# Mutating an antibody Fv against a bacterial carrier domain-containing protein

Target, a bacterial carrier domain-containing protein: MNKDEILSKLTGIFREELDNDEIVLTPETTAEDVEEWDSLSHIQLIVAVEKAFGIRFTSSEIRSWNDVGEMIDSITSK

Starting Fv, numbered sequentially along each chain: VH: QVQLVQSGAEVKKPGASVKVSCKASGYTFTDYELNWMRQAPGQGLEWMGWINTSTGLTKYADKFQGRVTFTLDTSISTAYMELSRLRSDDTAVYYCAREDDPRLAFDYWGQGTLVTVSS VL: DVVMTQSPLSLPVTLGQPASISCRSSQSLLNFYGNTVLHWYLQKPGQSPQLLIYKVSNRFSGVPDRFSGSGSGTDFTLKISRVEAEDVGVYYCMQTLQFPDTFGQGTKLEIK

Predicted structure:
């Protein structure tokens, strides 16, 4: 799965989990760019991503991401 | 038994580079992340950065950004730390340590590598 | 950056007596998963650091039960119920809440 396909799938997950069909993700998107993305929803988003891709992230991996692009890089490395 | 064995002591001149190795044994190398620390003589511990051994993703402490590079050779279960443009205040013992994800702590450490930078 | 502050920095102790080391963080170390990510290491003279306590109060494998950890939020304590000669060294607290990982300054425990 290429990075554009992953980004599209992530956008769908974010829209569903955060209940906002207008969310648009780019590799540069941060939590500050998405109003519904806060400390509580962060955990829900991670769990949903792990389930959707059939992967697990380490805690250090998660806390290393500055933006969606770095999350995508982690997914492609799995 | 988990073991991290580091390369031997180095003496360098200012402006040179050093590459320290950390060879893992007794576990599956790519199942655990690695961290690098250093300790100047008589001083405390300083975190230098982290590497994910399965993905190659790195994070470096800001003061080392641009001078430090972490690399891997997973075929021989070995991690490397290269520090460039050395100066005398880089004199320290350098450590690698294995991170256990459930604990988020460094459960096993290498024996340390003394790097001395002097004119 | 999360600042970790230890006290005392020097701790002379009589053999067989208790010892207590304090560690304070500049912010809460509770992460999103409900774990408080504060750890303790001992560096014996001439040795690498070794893990003693992880996540506040959990003893690592092989660590004697005279070592205990406690605390929450920003205030943490390592206790040794009866100090033995082998306990000599420098004790460090460390946080892994966010990068950069940071250590306390160290507490040097000596037998007086």
């Amino acid at each position: 799965m290429n990075k554009d396909e992953i980004l599209s799938k992530l956008t769908g997950i974010f829209r569903e989990e955060l209940d906002n069909d207008e969310i648009v993700l780019t590799p540069e998107t941060t939590a500050e760019d998405v109003e519904e993305w806060d400390s509580l929803s962060h955990i829900q988003l991670i769990v949903a991503v792990e389930k959707a891709f059939g992967i697990r992230f380490t805690s250090s991996e998660i806390r290393s991401w500055n933006d969606v692009g770095e999350m995508i890089d982690s997914i492609t490395s799995k | 038994q988990v073991q991290l064995v580091q390369s031997g002591a180095e003496v360098k001149k200012p402006g040179a580079s050093v590459k320290v190795s950390c060879k893992a044994s007794g576990y599956t190398f790519t199942d655990y992340e690695l961290n690098w620390m250093r300790q100047a003589p008589g001083q405390g511990l300083e975190w230098m950065g982290w590497i994910n051994t399965s993905t190659g993703l790195t994070k470096y402490a800001d003061k080392f950004q641009g001078r430090v590079t972490f690399t891997l050779d997973t075929s021989i279960s070995t991690a490397y730390m290269e520090l460039s443009r050395l100066r005398s205040d880089d004199t320290a013992v350098y450590y690698c340590a294995r991170e256990d994800d459930p604990r988020l702590a460094f459960d096993y450490w290498g024996q340390g590598t003394l790097v001395t930078v002097s004119s | 950056d999360v600042v970790m502050t230890q006290s005392p920095l020097s701790l002379p102790v009589t053999l067989g007596q208790p010892a207590s080391i304090s560690c304070r963080s500049s912010q809460s170390l509770l992460n999103f998963y409900g774990n408080t990510v504060l750890h303790w290491y001992l560096q014996k003279p001439g040795q690498s650091p070794q893990l003693l306590i992880y996540k506040v109060s959990n003893r690592f494998s092989g660590v004697p039960d005279r070592f205990s950890g406690s605390g929450s939020g920003t205030d943490f304590t390592l206790k040794i119920s009866r100090v033995e000669a082998e306990d000599v060294g420098v004790y460090y607290c460390m946080q892994t809440l966010q990068f950069p990982d940071t250590f306390g300054q160290g507490t040097k425990l000596e037998i007086k």

The structures and binding outcomes described here were all predicted by computation, and none was measured.

## Heavy K59N and L104Y

Heavy K59N with heavy L104Y gave a far poorer predicted binder than the starting Fv, which remained the parent. Heavy K59 had hydrogen-bonded to target N66 and the backbone of target S64, while heavy L104 lay against target S59. The variant could not be placed reliably. Asparagine may have lacked lysine's reach, or tyrosine may have been too bulky.

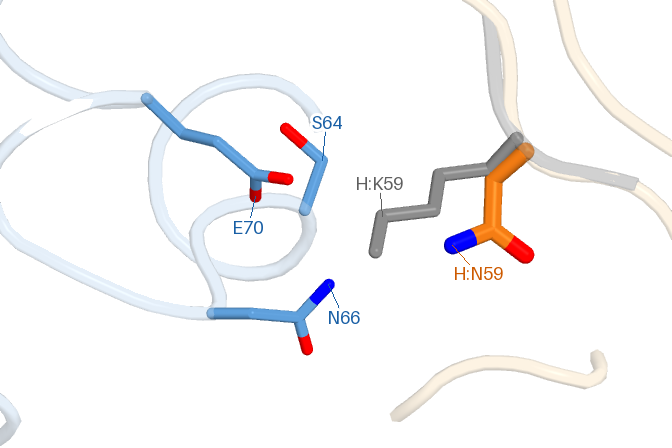
Heavy K59N, with the old side chain in gray, the new in orange, and target S64, N66 and E70 in blue. These views use one predicted model apiece and draw its polar contacts as dashes; a bond that most other predictions lack is treated as absent in the text.

## Heavy K59Q and light F99G

Heavy K59Q and light F99G together were computed to be highly unfavorable and were dropped. The light F99 ring had rested on target R63 and S64. No dependable complex emerged, but glycine could not supply that packing surface, and glutamine lacked lysine's length and charge.

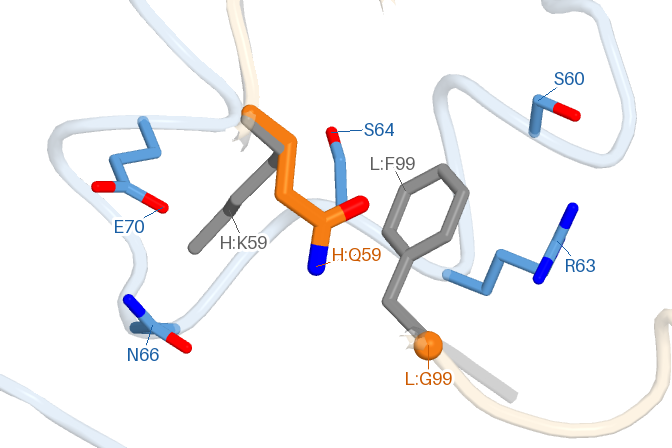
Heavy K59Q and light F99G, overlaid on the parent's pose near target R63, S64 and N66.

## Heavy W50A and T55L, light F99E

The variant carrying heavy W50A, heavy T55L and light F99E greatly underperformed in silico, so the parent stood. Heavy W50 had covered target S60, E61 and S64, and heavy T55 had touched target S77. The binding mode became uncertain, plausibly because two aromatic rings were removed from around target S64.

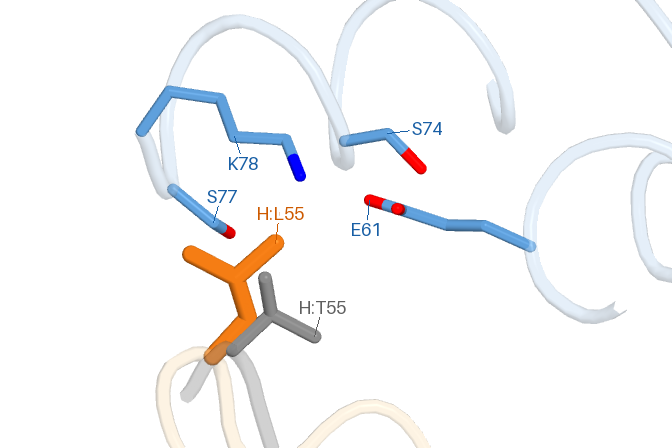
Heavy T55L, overlaid on the parent's pose near target S74, S77 and K78.

## Heavy W50E and light D101Q

With heavy W50E and light D101Q, the Fv was predicted to bind much more weakly, and neither mutation was kept. Light D101 had formed a salt bridge with target R63, which neutral glutamine could not reproduce. Glutamate in place of tryptophan may also have repelled target E61, although the variant's position was unresolved.

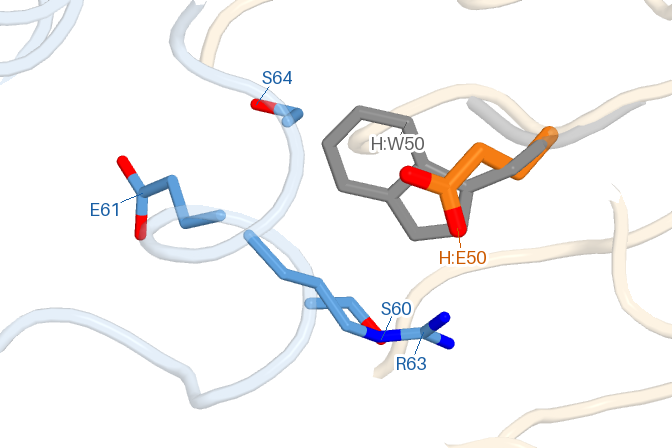
Heavy W50E, overlaid on the parent's pose near target S60, E61, R63 and S64.

## Light F32D and Q98E

Light F32D with light Q98E gave a better predicted binder, which became the parent. In CDR-L1, phenylalanine had lain against target S39, H42 and I43. Aspartate gave up the histidine contact, kept the others and added a hydrogen bond to target S39, whose hydroxyl is a natural partner for a carboxylate.

Elsewhere, light Y33 settled against target I43, and heavy D101 gained a hydrogen bond to target S59. Light residue 98 only grazed target R63 before and after, making light F32D the likelier contributor, though the mutations were not separated.

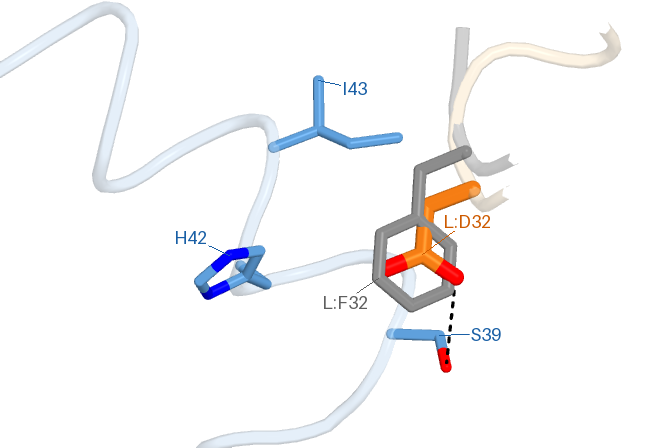
Light F32D beside target S39, H42 and I43.

## Heavy T58N and E99D, light Y33W

The combination of heavy T58N, heavy E99D and light Y33W outperformed the parent in silico and was carried forward. Tryptophan retained tyrosine's contact with target I43 and also reached target I62, suggesting that the larger ring better covered these nonpolar side chains.

The shorter acid at heavy 99 preserved the hydrogen bond to target S60, heavy 58 made no lasting contact in either form, and heavy L104 lost its packing with target S59. The gain could not be assigned to one mutation.

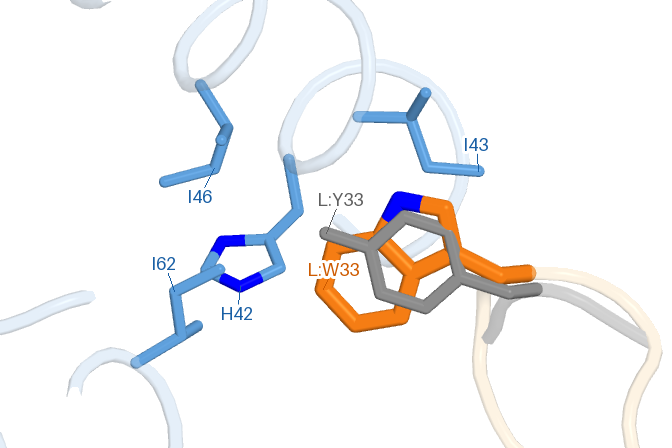
Light Y33W among target H42, I43, I46 and I62.

## Heavy D100N, light D32F and W33Y

With heavy D100N, light D32F and light W33Y, the Fv was predicted to bind far worse, and the parent was retained. The light-chain reversions restored contact with target H42 but removed the hydrogen bond to target S39 and the packing against target I62. This supported the value of light D32 and W33. However, heavy D100N also removed a charge, at a position without stable target contact.

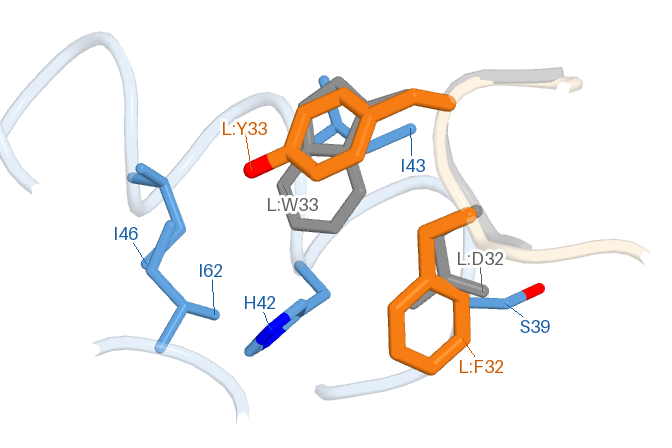
Light D32F and W33Y beside target S39, H42, I43 and I62.

## Heavy W50Y and N52H, light D32L

Heavy W50Y, heavy N52H and light D32L were jointly computed to be very unfavorable and were discarded. No reliable structure resulted. Leucine could not hydrogen-bond to target S39 as aspartate had, and tyrosine may have covered target S60, E61 and S64 less well than tryptophan. Heavy N52 had only brushed target E61.

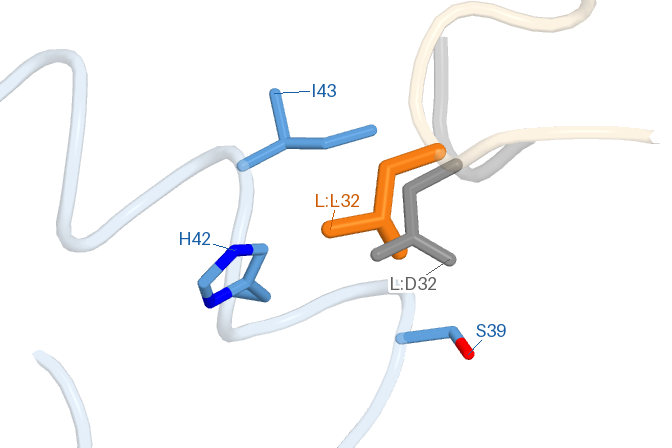
Light D32L, overlaid on the parent's pose near target S39, H42 and I43.

## Heavy K59N and light T96W

Pairing heavy K59N with light T96W produced a much poorer predicted binder, leaving the parent in place. By this step, heavy K59 formed a salt bridge with target E70, besides packing against target S64 and bonding to its backbone. The backbone of light T96 hydrogen-bonded to target R63. Loss of the charge pair or crowding by tryptophan could explain why the variant found no clear placement.

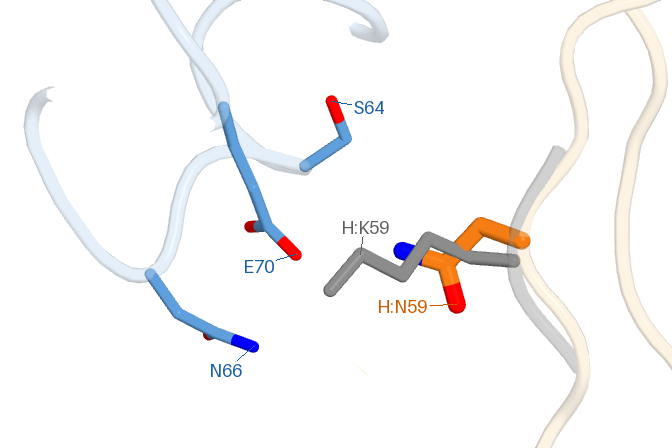
Heavy K59N, overlaid on the parent's pose near target S64, N66 and E70.

## Heavy E33D and D99G

The heavy E33D and D99G variant underperformed in silico by a wide margin and was set aside. Heavy E33 had packed against and hydrogen-bonded to target T58, despite the like charge of target E61 nearby. The shorter aspartate merely skimmed target S60, while glycine at heavy 99 lost the hydrogen bond to that serine.

Heavy W50 also lost contact with target E61, and light F99 with target S60. The acids may therefore have helped seat these rings.

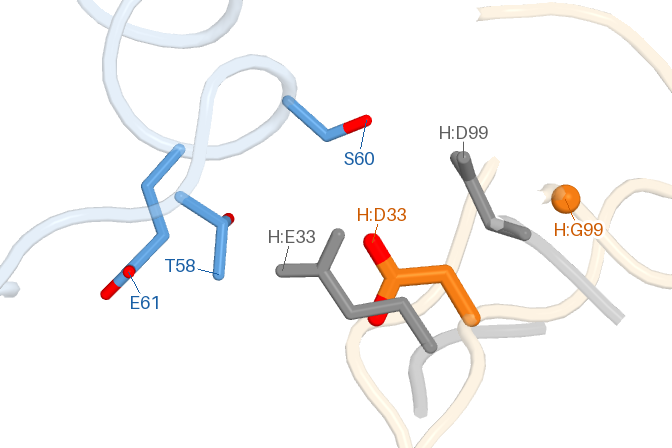
Heavy E33D and D99G beside target T58, S60 and E61.

## Heavy W50L and D101T

After heavy W50L and D101T, the Fv was predicted to bind far more weakly, so the parent stayed. The variant docked differently, with leucine scarcely reaching target S60 where tryptophan had packed broadly. Heavy D101 had touched target T58 and hydrogen-bonded to target S59. Threonine instead bonded to the backbone of target F57 and lay against target F57, T58 and I62, contacts that apparently did not compensate.

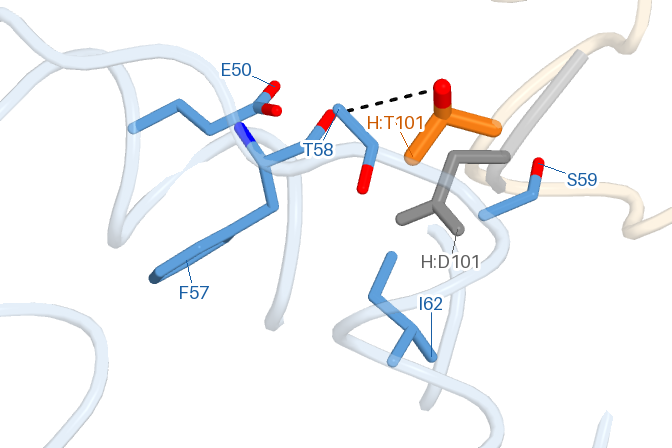
Heavy D101T, with the parent overlaid on the new pose near target F57, T58, S59 and I62.

## Heavy D101F and light E98Q

Heavy D101F with light E98Q was computed to be strongly unfavorable and was not retained. The complex was poorly defined. Phenylalanine could not replace aspartate's hydrogen bonds to target S59, a likelier cause than the reversion at light 98, which had hardly met target R63.

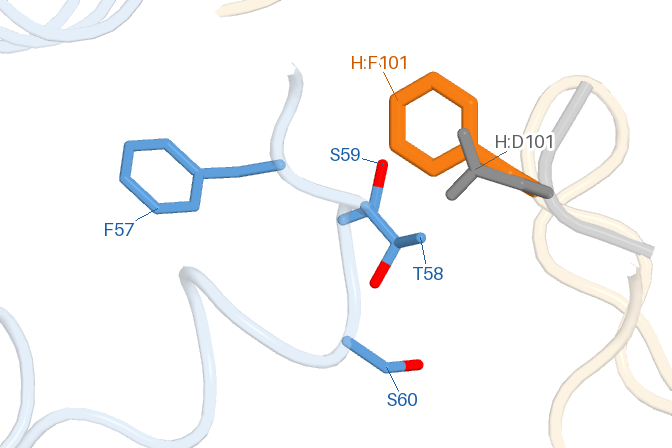
Heavy D101F, overlaid on the parent's pose near target F57, T58, S59 and S60.

## Heavy K59T and light L97W

Heavy K59T and light L97W made the Fv a far poorer predicted binder, and both were dropped. Threonine was short and uncharged, so it presumably lost lysine's link to target E70. Light L97 had been at the fringe of target R63, and without a trustworthy structure the tryptophan's effect remained unknown.

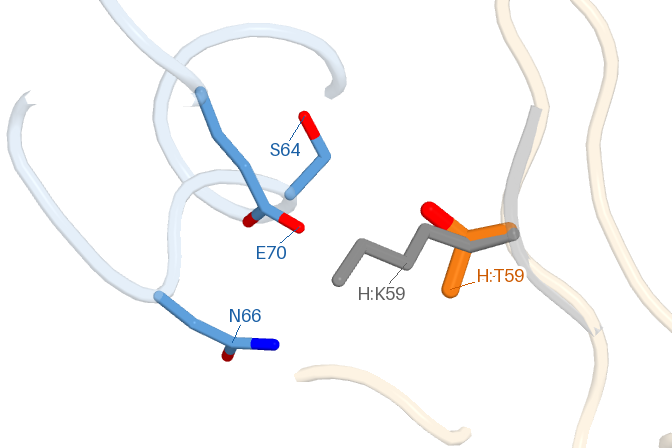
Heavy K59T, overlaid on the parent's pose near target S64, N66 and E70.

## Heavy K59L and D101E, light D101S

The Fv bearing heavy K59L, heavy D101E and light D101S was predicted to bind much worse and did not replace the parent. This step removed the salt-bridge partners of target E70 and R63 and lengthened the acid facing target S59. Any of these changes could have left the binding mode undetermined.

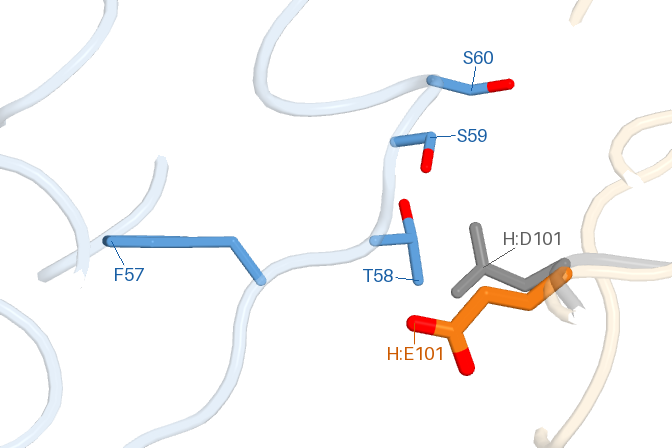
Heavy D101E, overlaid on the parent's pose near target F57, T58, S59 and S60.

## Heavy P102D and light V56A

With heavy P102D and light V56A, the Fv was predicted to bind more tightly and became the parent. Neither position touched the target consistently before or after. Heavy D101 even lost a hydrogen bond to target S59, though it kept the one to the backbone. The contacts did not explain the gain; a change in CDR-H3 flexibility was one possibility.

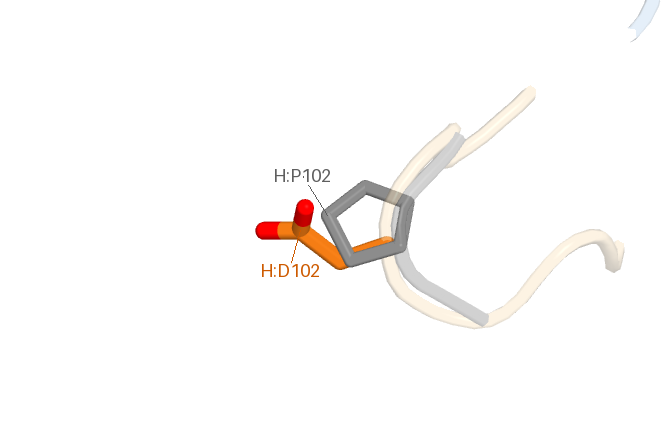
Heavy P102D, with no target residue near enough to be drawn.

## Heavy D101N and light T96F

Heavy D101N with light T96F underperformed the parent in silico and was not adopted. Asparagine preserved the packing with target T58 and the bond to the backbone of target S59, but carried no charge. Light F96 leaned on target R63 in place of the earlier backbone hydrogen bond, and light W33 shifted from target I62 to target I46. Either the lost charge or these rearrangements could have been responsible.

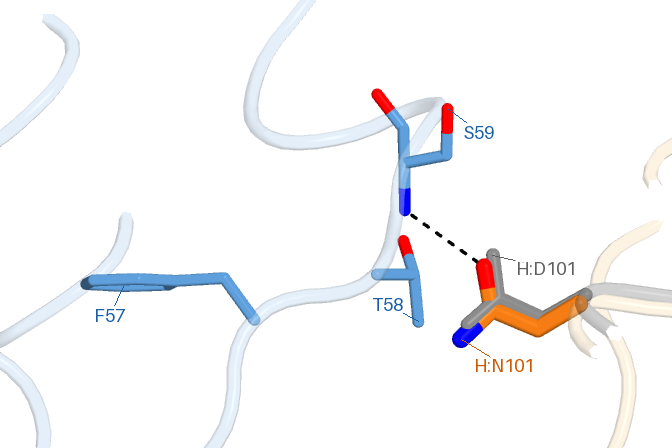
Heavy D101N beside target F57, T58 and S59.

## The final design and what the target favors

The best design combined heavy T58N, E99D and P102D with light F32D, Y33W, V56A and Q98E. It was a far better predicted binder than the starting Fv, with a confidently modelled interface.

Final sequence: VH: QVQLVQSGAEVKKPGASVKVSCKASGYTFTDYELNWMRQAPGQGLEWMGWINTSTGLNKYADKFQGRVTFTLDTSISTAYMELSRLRSDDTAVYYCARDDDDRLAFDYWGQGTLVTVSS VL: DVVMTQSPLSLPVTLGQPASISCRSSQSLLNDWGNTVLHWYLQKPGQSPQLLIYKASNRFSGVPDRFSGSGSGTDFTLKISRVEAEDVGVYYCMQTLEFPDTFGQGTKLEIK

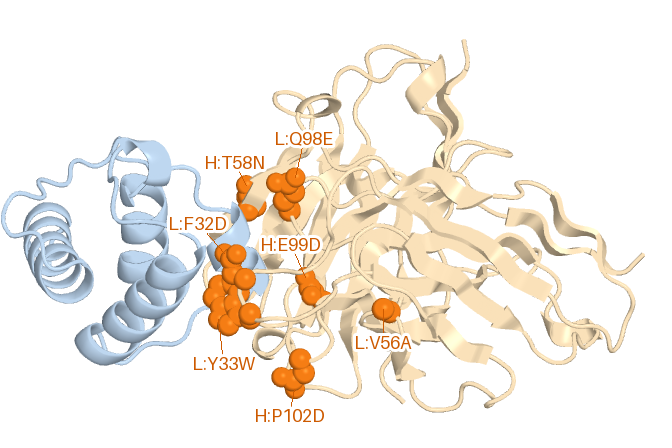
The final complex, with the target in pale blue, the Fv in pale orange and the side chains that differ from the start as orange spheres.

The predictions favored aromatic rings at heavy W50 and light F99, covering the target helix from S60 to S64. They also favored complementary charges, with heavy K59 reaching target E70 and light D101 meeting target R63. The target's T58–S60 stretch suited hydrogen-bonding acids: glutamate at heavy 33 and aspartate at heavy 99 and 101. In CDR-L1, the preferred pair was a small acid at light 32 for target S39 and tryptophan at light 33 for target I43 and I62.

The changes to avoid, by these predictions, were replacing heavy W50 or K59, removing the light F99 ring, neutralizing light D101 and stripping the polar partners of target S39, T58, S59 and S60. Every variant with such a change fared far worse, although each carried other mutations, so the evidence was strongest for repeatedly varied positions such as heavy W50 and K59.